Q: What is the starting design, and how does it sit on its target?

A: It is an antibody Fv against a YARHG domain-containing protein from Aquificota. Both the structures and the binding effects described here are predictions, with nothing measured.

Target sequence: MRKLLFVLFLTLPALSKQIGITQEQFCHFSYTIYKGCYQRGLMPGVDCNTLSEGIKFGKGFNKKQVDYIKKSCKTGCFLGKNKFKLQSENVFVENCLK

Starting antibody: VH: QVQLVQSGAEVKKPGSSVKVSCKASGGSISDFGISWVRQAPGQGLEWMGWIFASYDMTNYAQKFQGRVIITADESSNTAYMELNSLKSEDTAVYYCAKMKKIEGDSDDSYNTFVLDIWGQGTMVTVSS VL: DIVLTQTPLSLPVSLGDQASISCRSSQSLDDDDDDTSLHWYLQKPGQSPKLLIYKVSNRASGVPDRFSGSGSGTDFTLKISRVEAEDLGVYFCSQNYYLLDATFGAGTKLELK

Structure prediction before any mutation:
Amino acid sequence: MRKLLFVLFLTLPALSKQIGITQEQFCHFSYTIYKGCYQRGLMPGVDCNTLSEGIKFGKGFNKKQVDYIKKSCKTGCFLGKNKFKLQSENVFVENCLK
Amino acid sequence: QVQLVQSGAEVKKPGSSVKVSCKASGGSISDFGISWVRQAPGQGLEWMGWIFASYDMTNYAQKFQGRVIITADESSNTAYMELNSLKSEDTAVYYCAKMKKIEGDSDDSYNTFVLDIWGQGTMVTVSS
Amino acid sequence: DIVLTQTPLSLPVSLGDQASISCRSSQSLDDDDDDTSLHWYLQKPGQSPKLLIYKVSNRASGVPDRFSGSGSGTDFTLKISRVEAEDLGVYFCSQNYYLLDATFGAGTKLELK
Repeated sequence: MRKLLFVLFLTLPALSKQIGITQEQFCHFSYTIYKGCYQRGLMPGVDCNTLSEGIKFGKGFNKKQVDYIKKSCKTGCFLGKNKFKLQSENVFVENCLK
Repeated sequence: QVQLVQSGAEVKKPGSSVKVSCKASGGSISDFGISWVRQAPGQGLEWMGWIFASYDMTNYAQKFQGRVIITADESSNTAYMELNSLKSEDTAVYYCAKMKKIEGDSDDSYNTFVLDIWGQGTMVTVSS
Repeated sequence: DIVLTQTPLSLPVSLGDQASISCRSSQSLDDDDDDTSLHWYLQKPGQSPKLLIYKVSNRASGVPDRFSGSGSGTDFTLKISRVEAEDLGVYFCSQNYYLLDATFGAGTKLELK
């Protein structure tokens, strides 16, 4: 399937993500990861690089989406470790949609 | 008392790069973030980005994404800002500043930051 | 990006005057947690900027009580009840509503008539 759809689905992971979810849905999903990593950051002994690089991605995420989710996790974890407040889903999603 | 001392003025040609240093004393850059802010002659302040060295964490303003690299050397207690592909409009004074976390209404969280200690500034002139 | 518009850009005063500086944001800076990340800095002639007011109305250490800040939503004001010579310079508002990102207003120059 991927090889036969090479021209039309050269970016099959990217197209399936765009077809399967909107940018708004992606931003809300990214918030879920951000919040989870924040909660882990509140716990002692977590390494934020290890946490973010350990995220497993299913098929259908393109490199930009993977990079964004890893950055969101690292940021969330950092905020937790530094005891910054967790920003609201609305604020996070507004920034994500820019 | 934290103090930030920056490297000296530089004159650069368009297309080149500049790397400005910011050495901290009276405190460790392992304990606080460093922001970089620039000011073109007669103009306002423009935030460029920050680094929290102990967390290997950086963030850049969208305008400078891809051109700015902010680094730190904890062993020398020095932060650096490198700006690439210089243009004449990059002529400015470049400041480093210490980030201070400000507590929110809850005692257990910080809800913002401010720039409480500033370096003396570094004039970078880009001219042909 | 969140744009901060300061008015006036230049504010000529006599010593002893009351001064009022406006900062307007392109969007509300109030978030769901009733928290407002709007701050004021003063840059005196030939000097680096210095923190003046944080979180709308809180004076930084060593800032005289003639300085006061107020506002919410999109509209914020810095007031000086009685201008002194040491107050001259450029006043900047700043925000970090998205917490880790920041912008500044263009500045208001407080100067003698």

Residues are numbered sequentially along each chain. Heavy-chain CDR-H2 lies along a target helix, with Phe52, Tyr55 and Met57 gathered around the target's Phe78. CDR-H3 meets target Asn82 and the loop from Lys83 to Lys85. Light-chain Asp31 and Asp33 form salt bridges with target Lys85, while CDR-L3 reaches from target Thr75 and Leu79 across to Val91 and Asn95. This design is the first baseline, and each mutant is built on and compared with the best so far.

Q: What does heavy-chain Tyr55Ile do?

A: Predicted affinity falls sharply. In CDR-H2, the tyrosine rests against target Phe78, Lys81 and Asn82. The mutant cannot be placed reliably, so its contacts are unknown; a side chain that branches close to the backbone may fit this loop poorly.

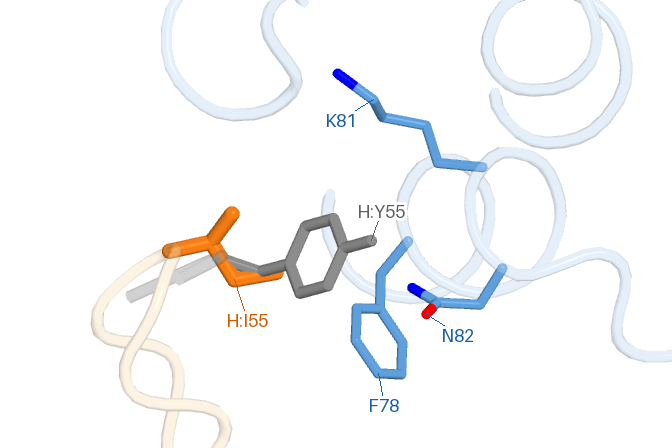
Heavy-chain Tyr55Ile overlaid on the earlier pose near target Phe78, Lys81 and Asn82, with the old side chain gray, the new orange and target residues blue. These views use one predicted model apiece and draw its polar contacts as dashes; the text goes by what most predictions agree on, which may be fewer bonds.

Q: And heavy-chain Met57Trp, in the same loop?

A: It scores level with the baseline, which stays. Methionine touches target Lys74, Thr75 and Phe78, whereas tryptophan keeps only Phe78, and neighboring backbone hydrogen bonds to target Lys71 and Lys74 disappear. A new hydrogen bond from light-chain Tyr98 to target Lys98 may compensate.

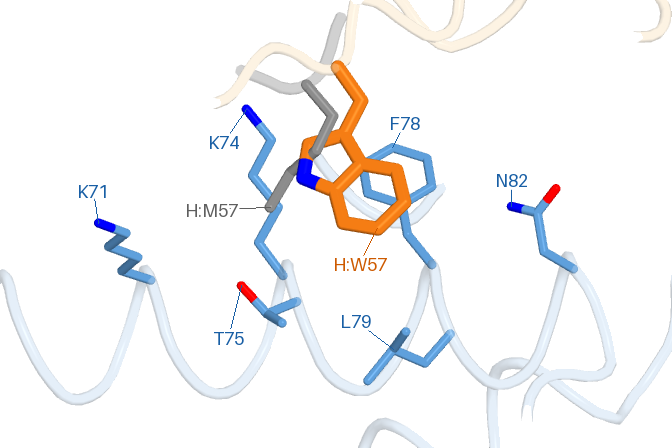
Heavy-chain Met57Trp beside target Lys74, Thr75 and Phe78.

Q: How does light-chain Leu100Gln fare?

A: It scores far above the baseline and replaces it. This CDR-L3 residue leaves target Thr75 and settles against Gln87, where a polar amide plausibly suits the surroundings better than leucine. The heavy chain also gains hydrogen bonds, from the Tyr55 backbone to target Lys74 and from framework Gln62 to target Lys98.

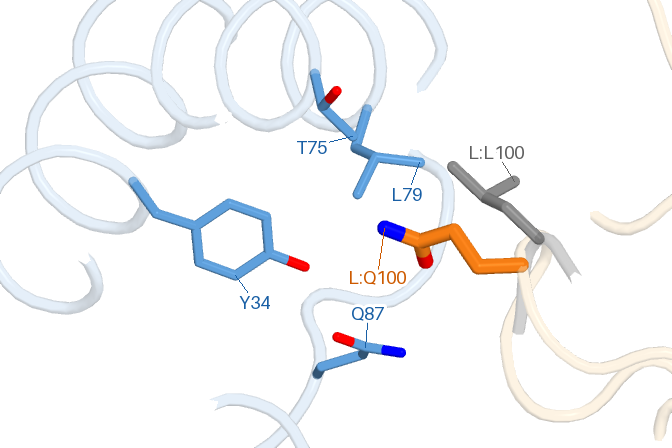
Light-chain Leu100Gln with target Tyr34, Thr75, Leu79 and Gln87.

Q: What about light-chain Asp31Tyr/Leu99Asp?

A: The pair is predicted to destabilize the complex greatly. In CDR-L1, tyrosine still touches target Lys85 but gives up the salt bridge. In CDR-L3, Leu99 lies against target Phe78, Leu79 and Phe84; aspartate loses both aromatic partners, although it hydrogen-bonds to target Tyr34 and the backbone of Lys85 and Gln87. Either the lost charge pair or a charge placed in an oily patch could be responsible.

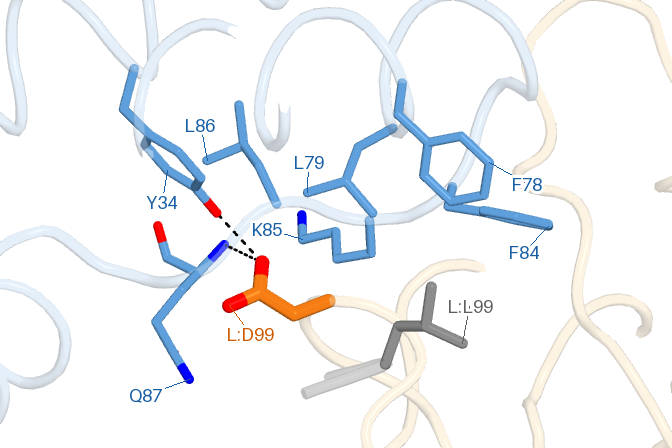
Light-chain Leu99Asp among target Tyr34, Phe78, Leu79, Phe84 and Gln87.

Q: Suppose heavy-chain Tyr55Gly is combined with light-chain Tyr97Thr?

A: Predicted affinity hardly moves, and neither is kept. Glycine loses the ring's contact with target Phe78 but retains the backbone hydrogen bond to Lys74. Threonine, in CDR-L3, only grazes target Lys85, which the tyrosine lay against. Neither ring appears essential here, so the earlier isoleucine result probably reflects more than a missing ring.

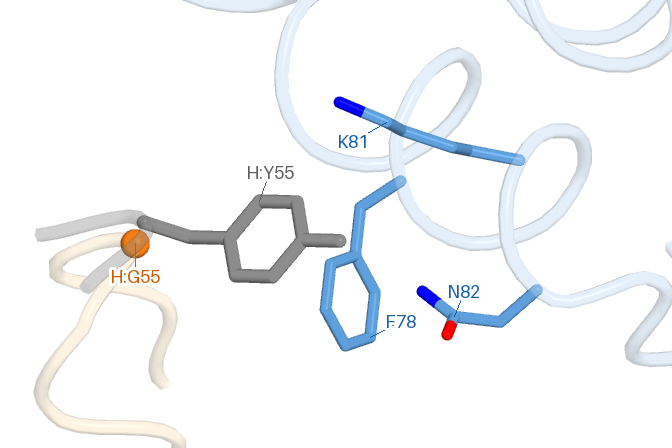
Heavy-chain Tyr55Gly near target Phe78, Lys81 and Asn82.

Q: What follows from heavy-chain Met57Arg with light-chain Gln100Leu?

A: This mutant is much less likely to bind, by the model. Arginine keeps target Lys74 but loses Thr75 and Phe78, and the backbone bonds from heavy-chain residues 55 and 56 to Lys74 vanish. A positive charge may be unwelcome beside that lysine. However, leucine, though still against target Gln87, reverses a large gain and could explain the fall by itself.

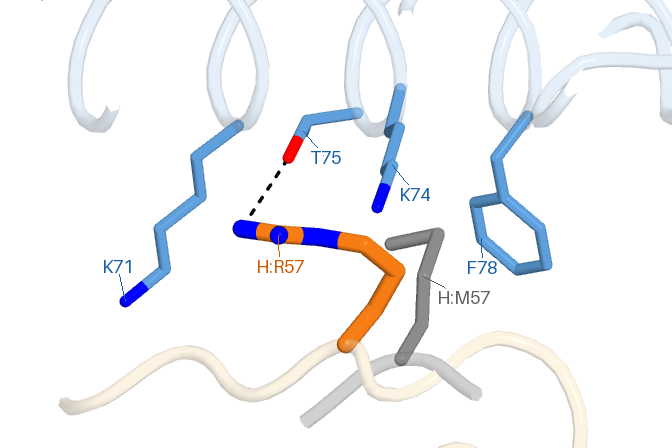
Heavy-chain Met57Arg with target Lys71, Lys74, Thr75 and Phe78.

Q: What does light-chain Leu99Ile change?

A: Predicted affinity rises, making this the new baseline. Isoleucine keeps target Leu79 and Phe84 but releases Phe78, which heavy-chain Trp50 now touches; heavy-chain Tyr55 loses its backbone bond to target Lys74. Since the residue stays hydrophobic and equal in size, the benefit probably comes from shape.

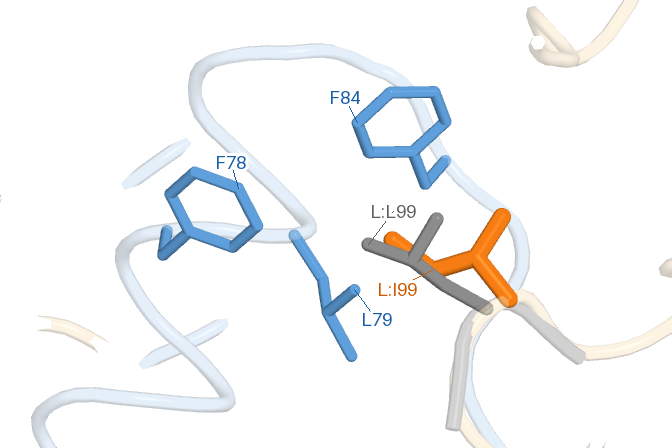
Light-chain Leu99Ile beside target Phe78, Leu79 and Phe84.

Q: How about heavy-chain Met57Phe?

A: It scores below the baseline. Methionine now spans target Lys71, Lys74, Thr75 and Phe78, and phenylalanine misses Lys71. A hydrogen bond that light-chain Gln100 makes to target Tyr34 in this baseline also goes. Bulk alone is a poor explanation, since the larger tryptophan is tolerated on the starting design.

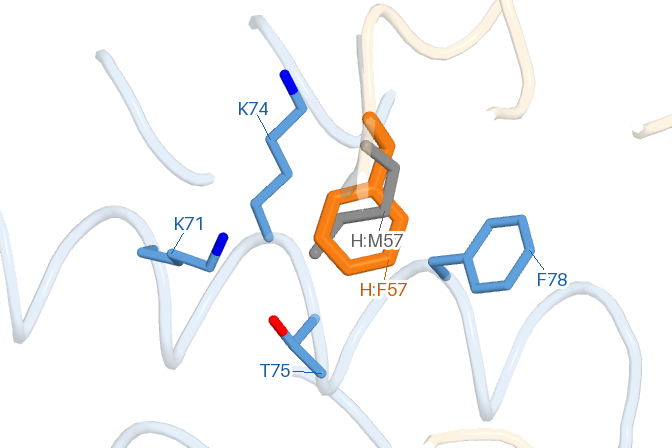
Heavy-chain Met57Phe against target Lys71, Lys74, Thr75 and Phe78.

Q: And heavy-chain Thr58Gln, next along CDR-H2?

A: The score is essentially unchanged, so the baseline stands. Threonine's backbone hydrogen-bonds to target Lys71, while glutamine scarcely reaches that residue. The bond from light-chain Gln100 to target Tyr34 is lost again, suggesting that neither bond is decisive.

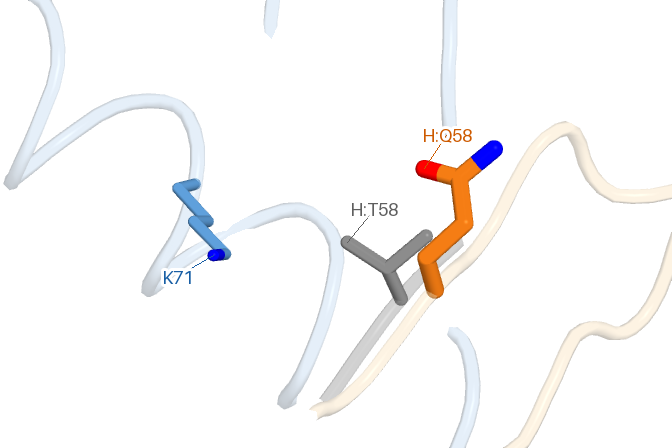
Heavy-chain Thr58Gln near target Lys71.

Q: What happens with heavy-chain Thr58Asn plus light-chain Tyr98Trp?

A: The mutant scores far below the baseline. Threonine holds target Lys71 through its backbone, and Tyr98, in CDR-L3, fits against target Lys85, Leu86, Gln87 and Val91. No trustworthy arrangement emerges for the mutant. Tryptophan might crowd that site, but its effect cannot be separated from asparagine's.

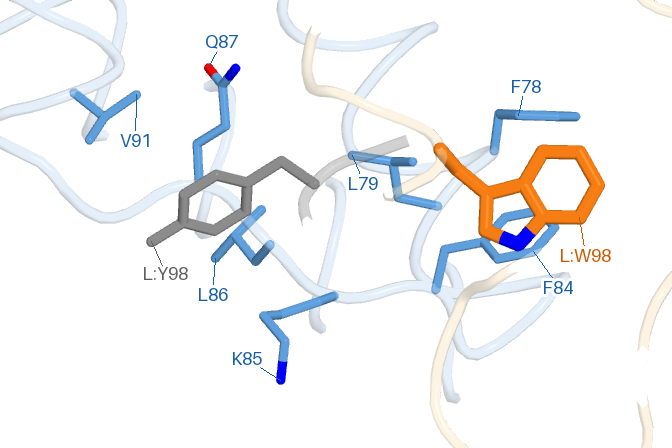
Light-chain Tyr98Trp overlaid on the earlier pose beside target Lys85, Leu86, Gln87 and Val91.

Q: And heavy-chain Thr58Ser alone?

A: Predicted affinity holds steady, and threonine stays. Serine preserves the backbone bond to target Lys71, and heavy-chain Tyr55 regains its bond to target Lys74. Threonine's methyl group seems dispensable, as fits a contact made through the main chain.

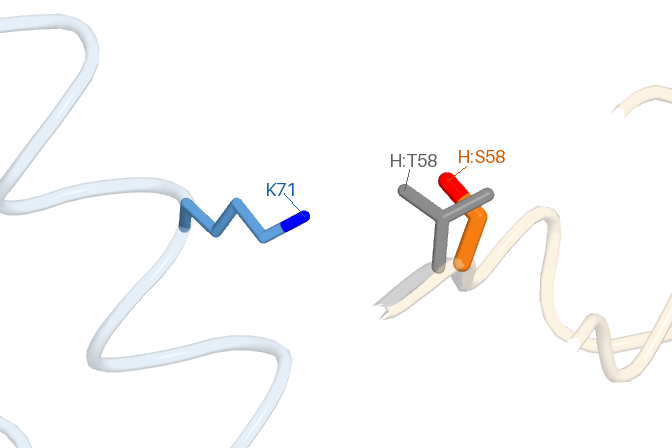
Heavy-chain Thr58Ser next to target Lys71.

Q: How does heavy-chain Asn111Gly do alongside light-chain Ile99Phe?

A: Together they are predicted to destabilize the complex severely. In CDR-H3, Asn111 hydrogen-bonds to the backbone of target Asn82 and lies against Lys83 and Phe84; glycine retains only the main-chain bond to Lys83. Phenylalanine adds target Phe78 to isoleucine's partners, Leu79 and Phe84, while heavy-chain Trp50 loses Phe78. A looser CDR-H3, a crowded hydrophobic patch, or both could account for the drop.

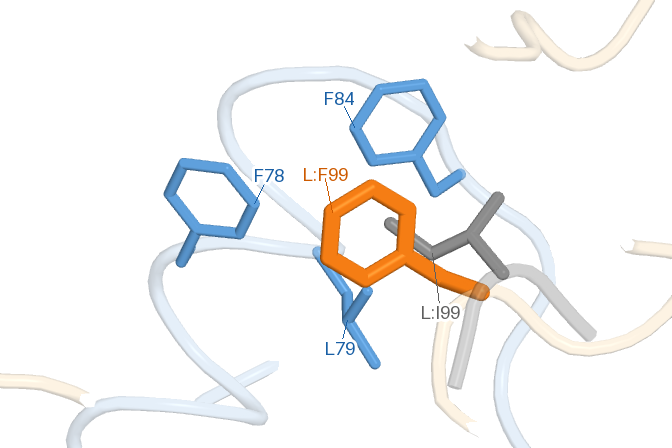
Light-chain Ile99Phe among target Phe78, Leu79 and Phe84.

Q: What about heavy-chain Trp50Asn/Tyr55Lys?

A: By the model, binding becomes far less likely. Both CDR-H2 rings touch target Phe78 in the baseline. Asparagine makes no lasting target contact, and lysine keeps Phe78 but lacks tyrosine's hydrogen bond to Asn82. The loop also loses its backbone bonds to target Lys71 and Lys74. Removing tryptophan may unsettle the loop, or the lysine-rich helix may repel the added charge.

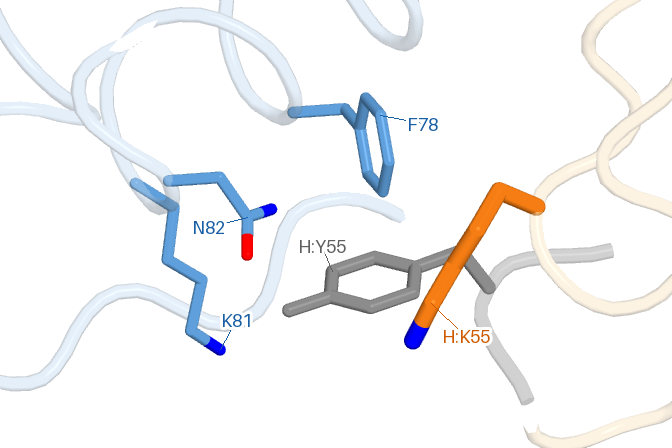
Heavy-chain Tyr55Lys near target Phe78, Lys81 and Asn82.

Q: What is the effect of heavy-chain Tyr110Lys?

A: It scores about the same and is not adopted. Both side chains at this CDR-H3 position rest against target Phe84 and Lys85. Lysine's long hydrocarbon stem can apparently stand in for the ring.

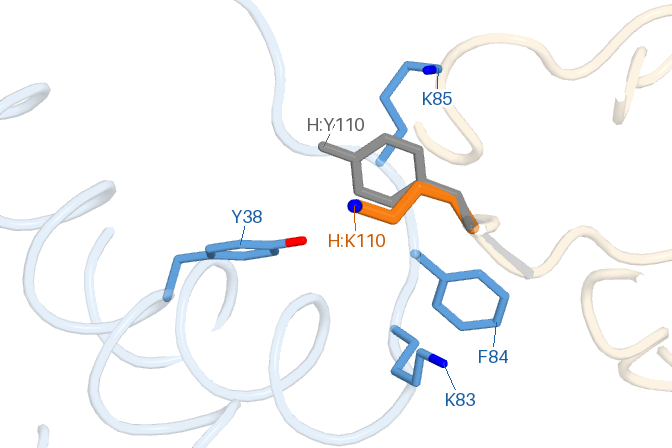
Heavy-chain Tyr110Lys with target Tyr38, Lys83, Phe84 and Lys85.

Q: And light-chain Asp33Asn?

A: The mutant is about as likely to bind, by the model, and aspartate remains. Its starting salt bridge to target Lys85 is already absent from this baseline, and asparagine finds no steady partner either. Removing this CDR-L1 charge therefore seems to cost little.

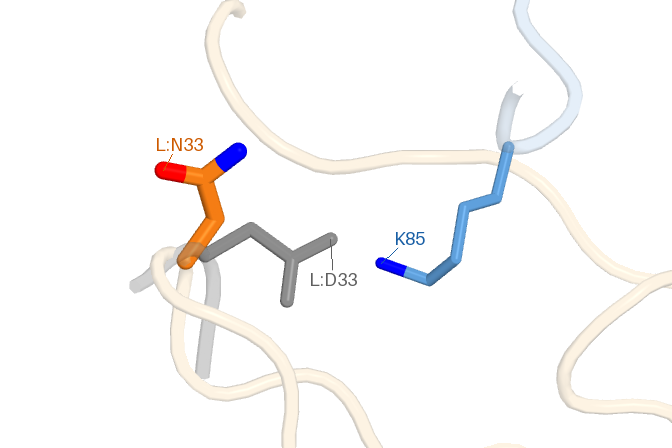
Light-chain Asp33Asn near target Lys85.

Q: What does heavy-chain Asp56Gln do?

A: Predicted affinity stays level, leaving the baseline in place. This CDR-H2 aspartate holds target Lys74 by both a salt bridge and a backbone hydrogen bond. Glutamine keeps only the latter, so the charge pair appears to add little.

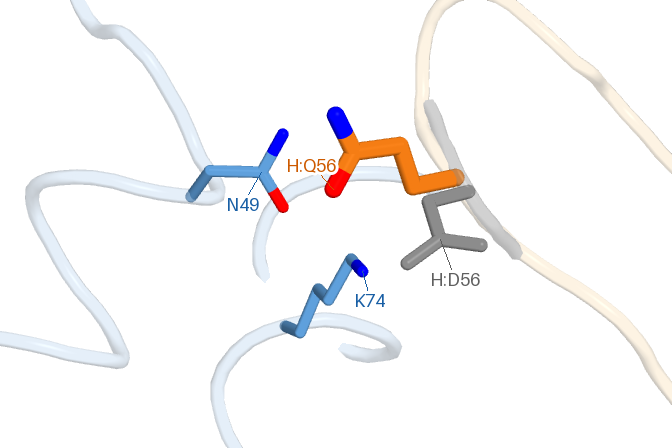
Heavy-chain Asp56Gln with target Asn49 and Lys74.

Q: How does light-chain Tyr97Phe compare?

A: It is predicted neither to stabilize nor to destabilize the complex, and is not carried forward. Either ring lies against target Lys85, suggesting that the tyrosine hydroxyl is unnecessary.

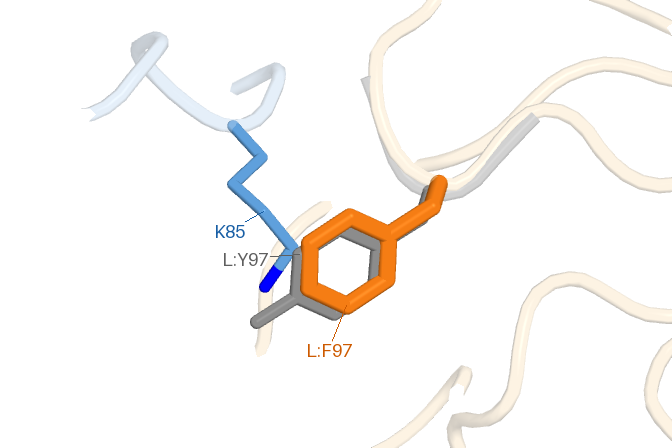
Light-chain Tyr97Phe beside target Lys85.

Q: What about heavy-chain Met57Leu with light-chain Asp101His?

A: The pair is predicted to stabilize the complex and becomes the baseline. Leucine preserves methionine's contacts with target Lys71, Lys74, Thr75 and Phe78. Histidine, in CDR-L3, keeps aspartate's hydrogen bond to target Gln87 and adds one to Asn95. Heavy-chain Tyr55 gains contact with target Cys48 and its backbone bond to Lys74, while heavy-chain Trp50 leaves Phe78 and Asp56 loses its salt bridge. Histidine's reach or leucine's fit could help, but neither mutation is tested alone.

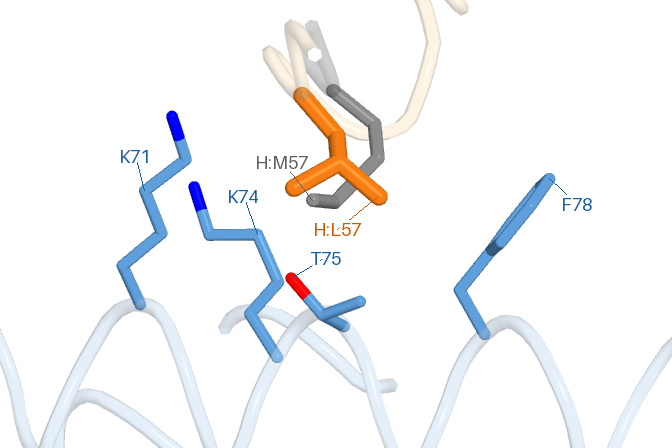
Heavy-chain Met57Leu against target Lys71, Lys74, Thr75 and Phe78.

Q: Which design comes out best overall?

A: The one carrying heavy-chain Met57Leu and light-chain Leu99Ile/Leu100Gln/Asp101His. It scores far above the starting design, and its interface is predicted with confidence.

Final antibody: VH: QVQLVQSGAEVKKPGSSVKVSCKASGGSISDFGISWVRQAPGQGLEWMGWIFASYDLTNYAQKFQGRVIITADESSNTAYMELNSLKSEDTAVYYCAKMKKIEGDSDDSYNTFVLDIWGQGTMVTVSS VL: DIVLTQTPLSLPVSLGDQASISCRSSQSLDDDDDDTSLHWYLQKPGQSPKLLIYKVSNRASGVPDRFSGSGSGTDFTLKISRVEAEDLGVYFCSQNYYIQHATFGAGTKLELK

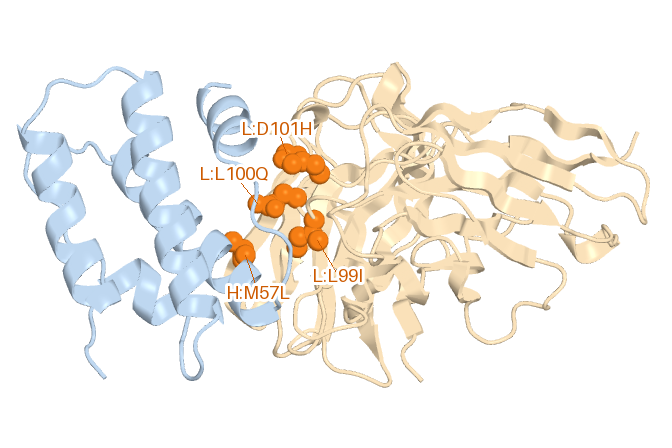
The whole final complex, with the target pale blue, the antibody pale orange and side chains that differ from the start as orange spheres.

Q: So what does this target want from a binder?

A: The predictions favor nonpolar side chains of suitable shape around target Phe78, Leu79 and Phe84. Light-chain 99 does better with isoleucine than leucine, and heavy-chain 57 accommodates leucine or methionine along the helix, beside Phe52 and Tyr55. Around target Gln87 and Asn95 they favor polar residues: glutamine at light-chain 100 gives the clearest gain, and histidine at 101 belongs to a favorable pair.

Heavy-chain Asn111, which grips the target loop, and light-chain Tyr98 and Asp31, beside target Lys85, are worth retaining, as is heavy-chain Trp50, though each is changed only within a pair. Heavy-chain 56, 58 and 110 and light-chain 33 and 97 tolerate the single replacements tried.

The predictions argue against isoleucine at heavy-chain 55, phenylalanine at heavy-chain 57 and leucine at light-chain 100. Less certainly, since the evidence comes from paired mutations, they discourage positive charges facing the lysine-rich helix, tryptophan at light-chain 98, and aspartate or phenylalanine at light-chain 99.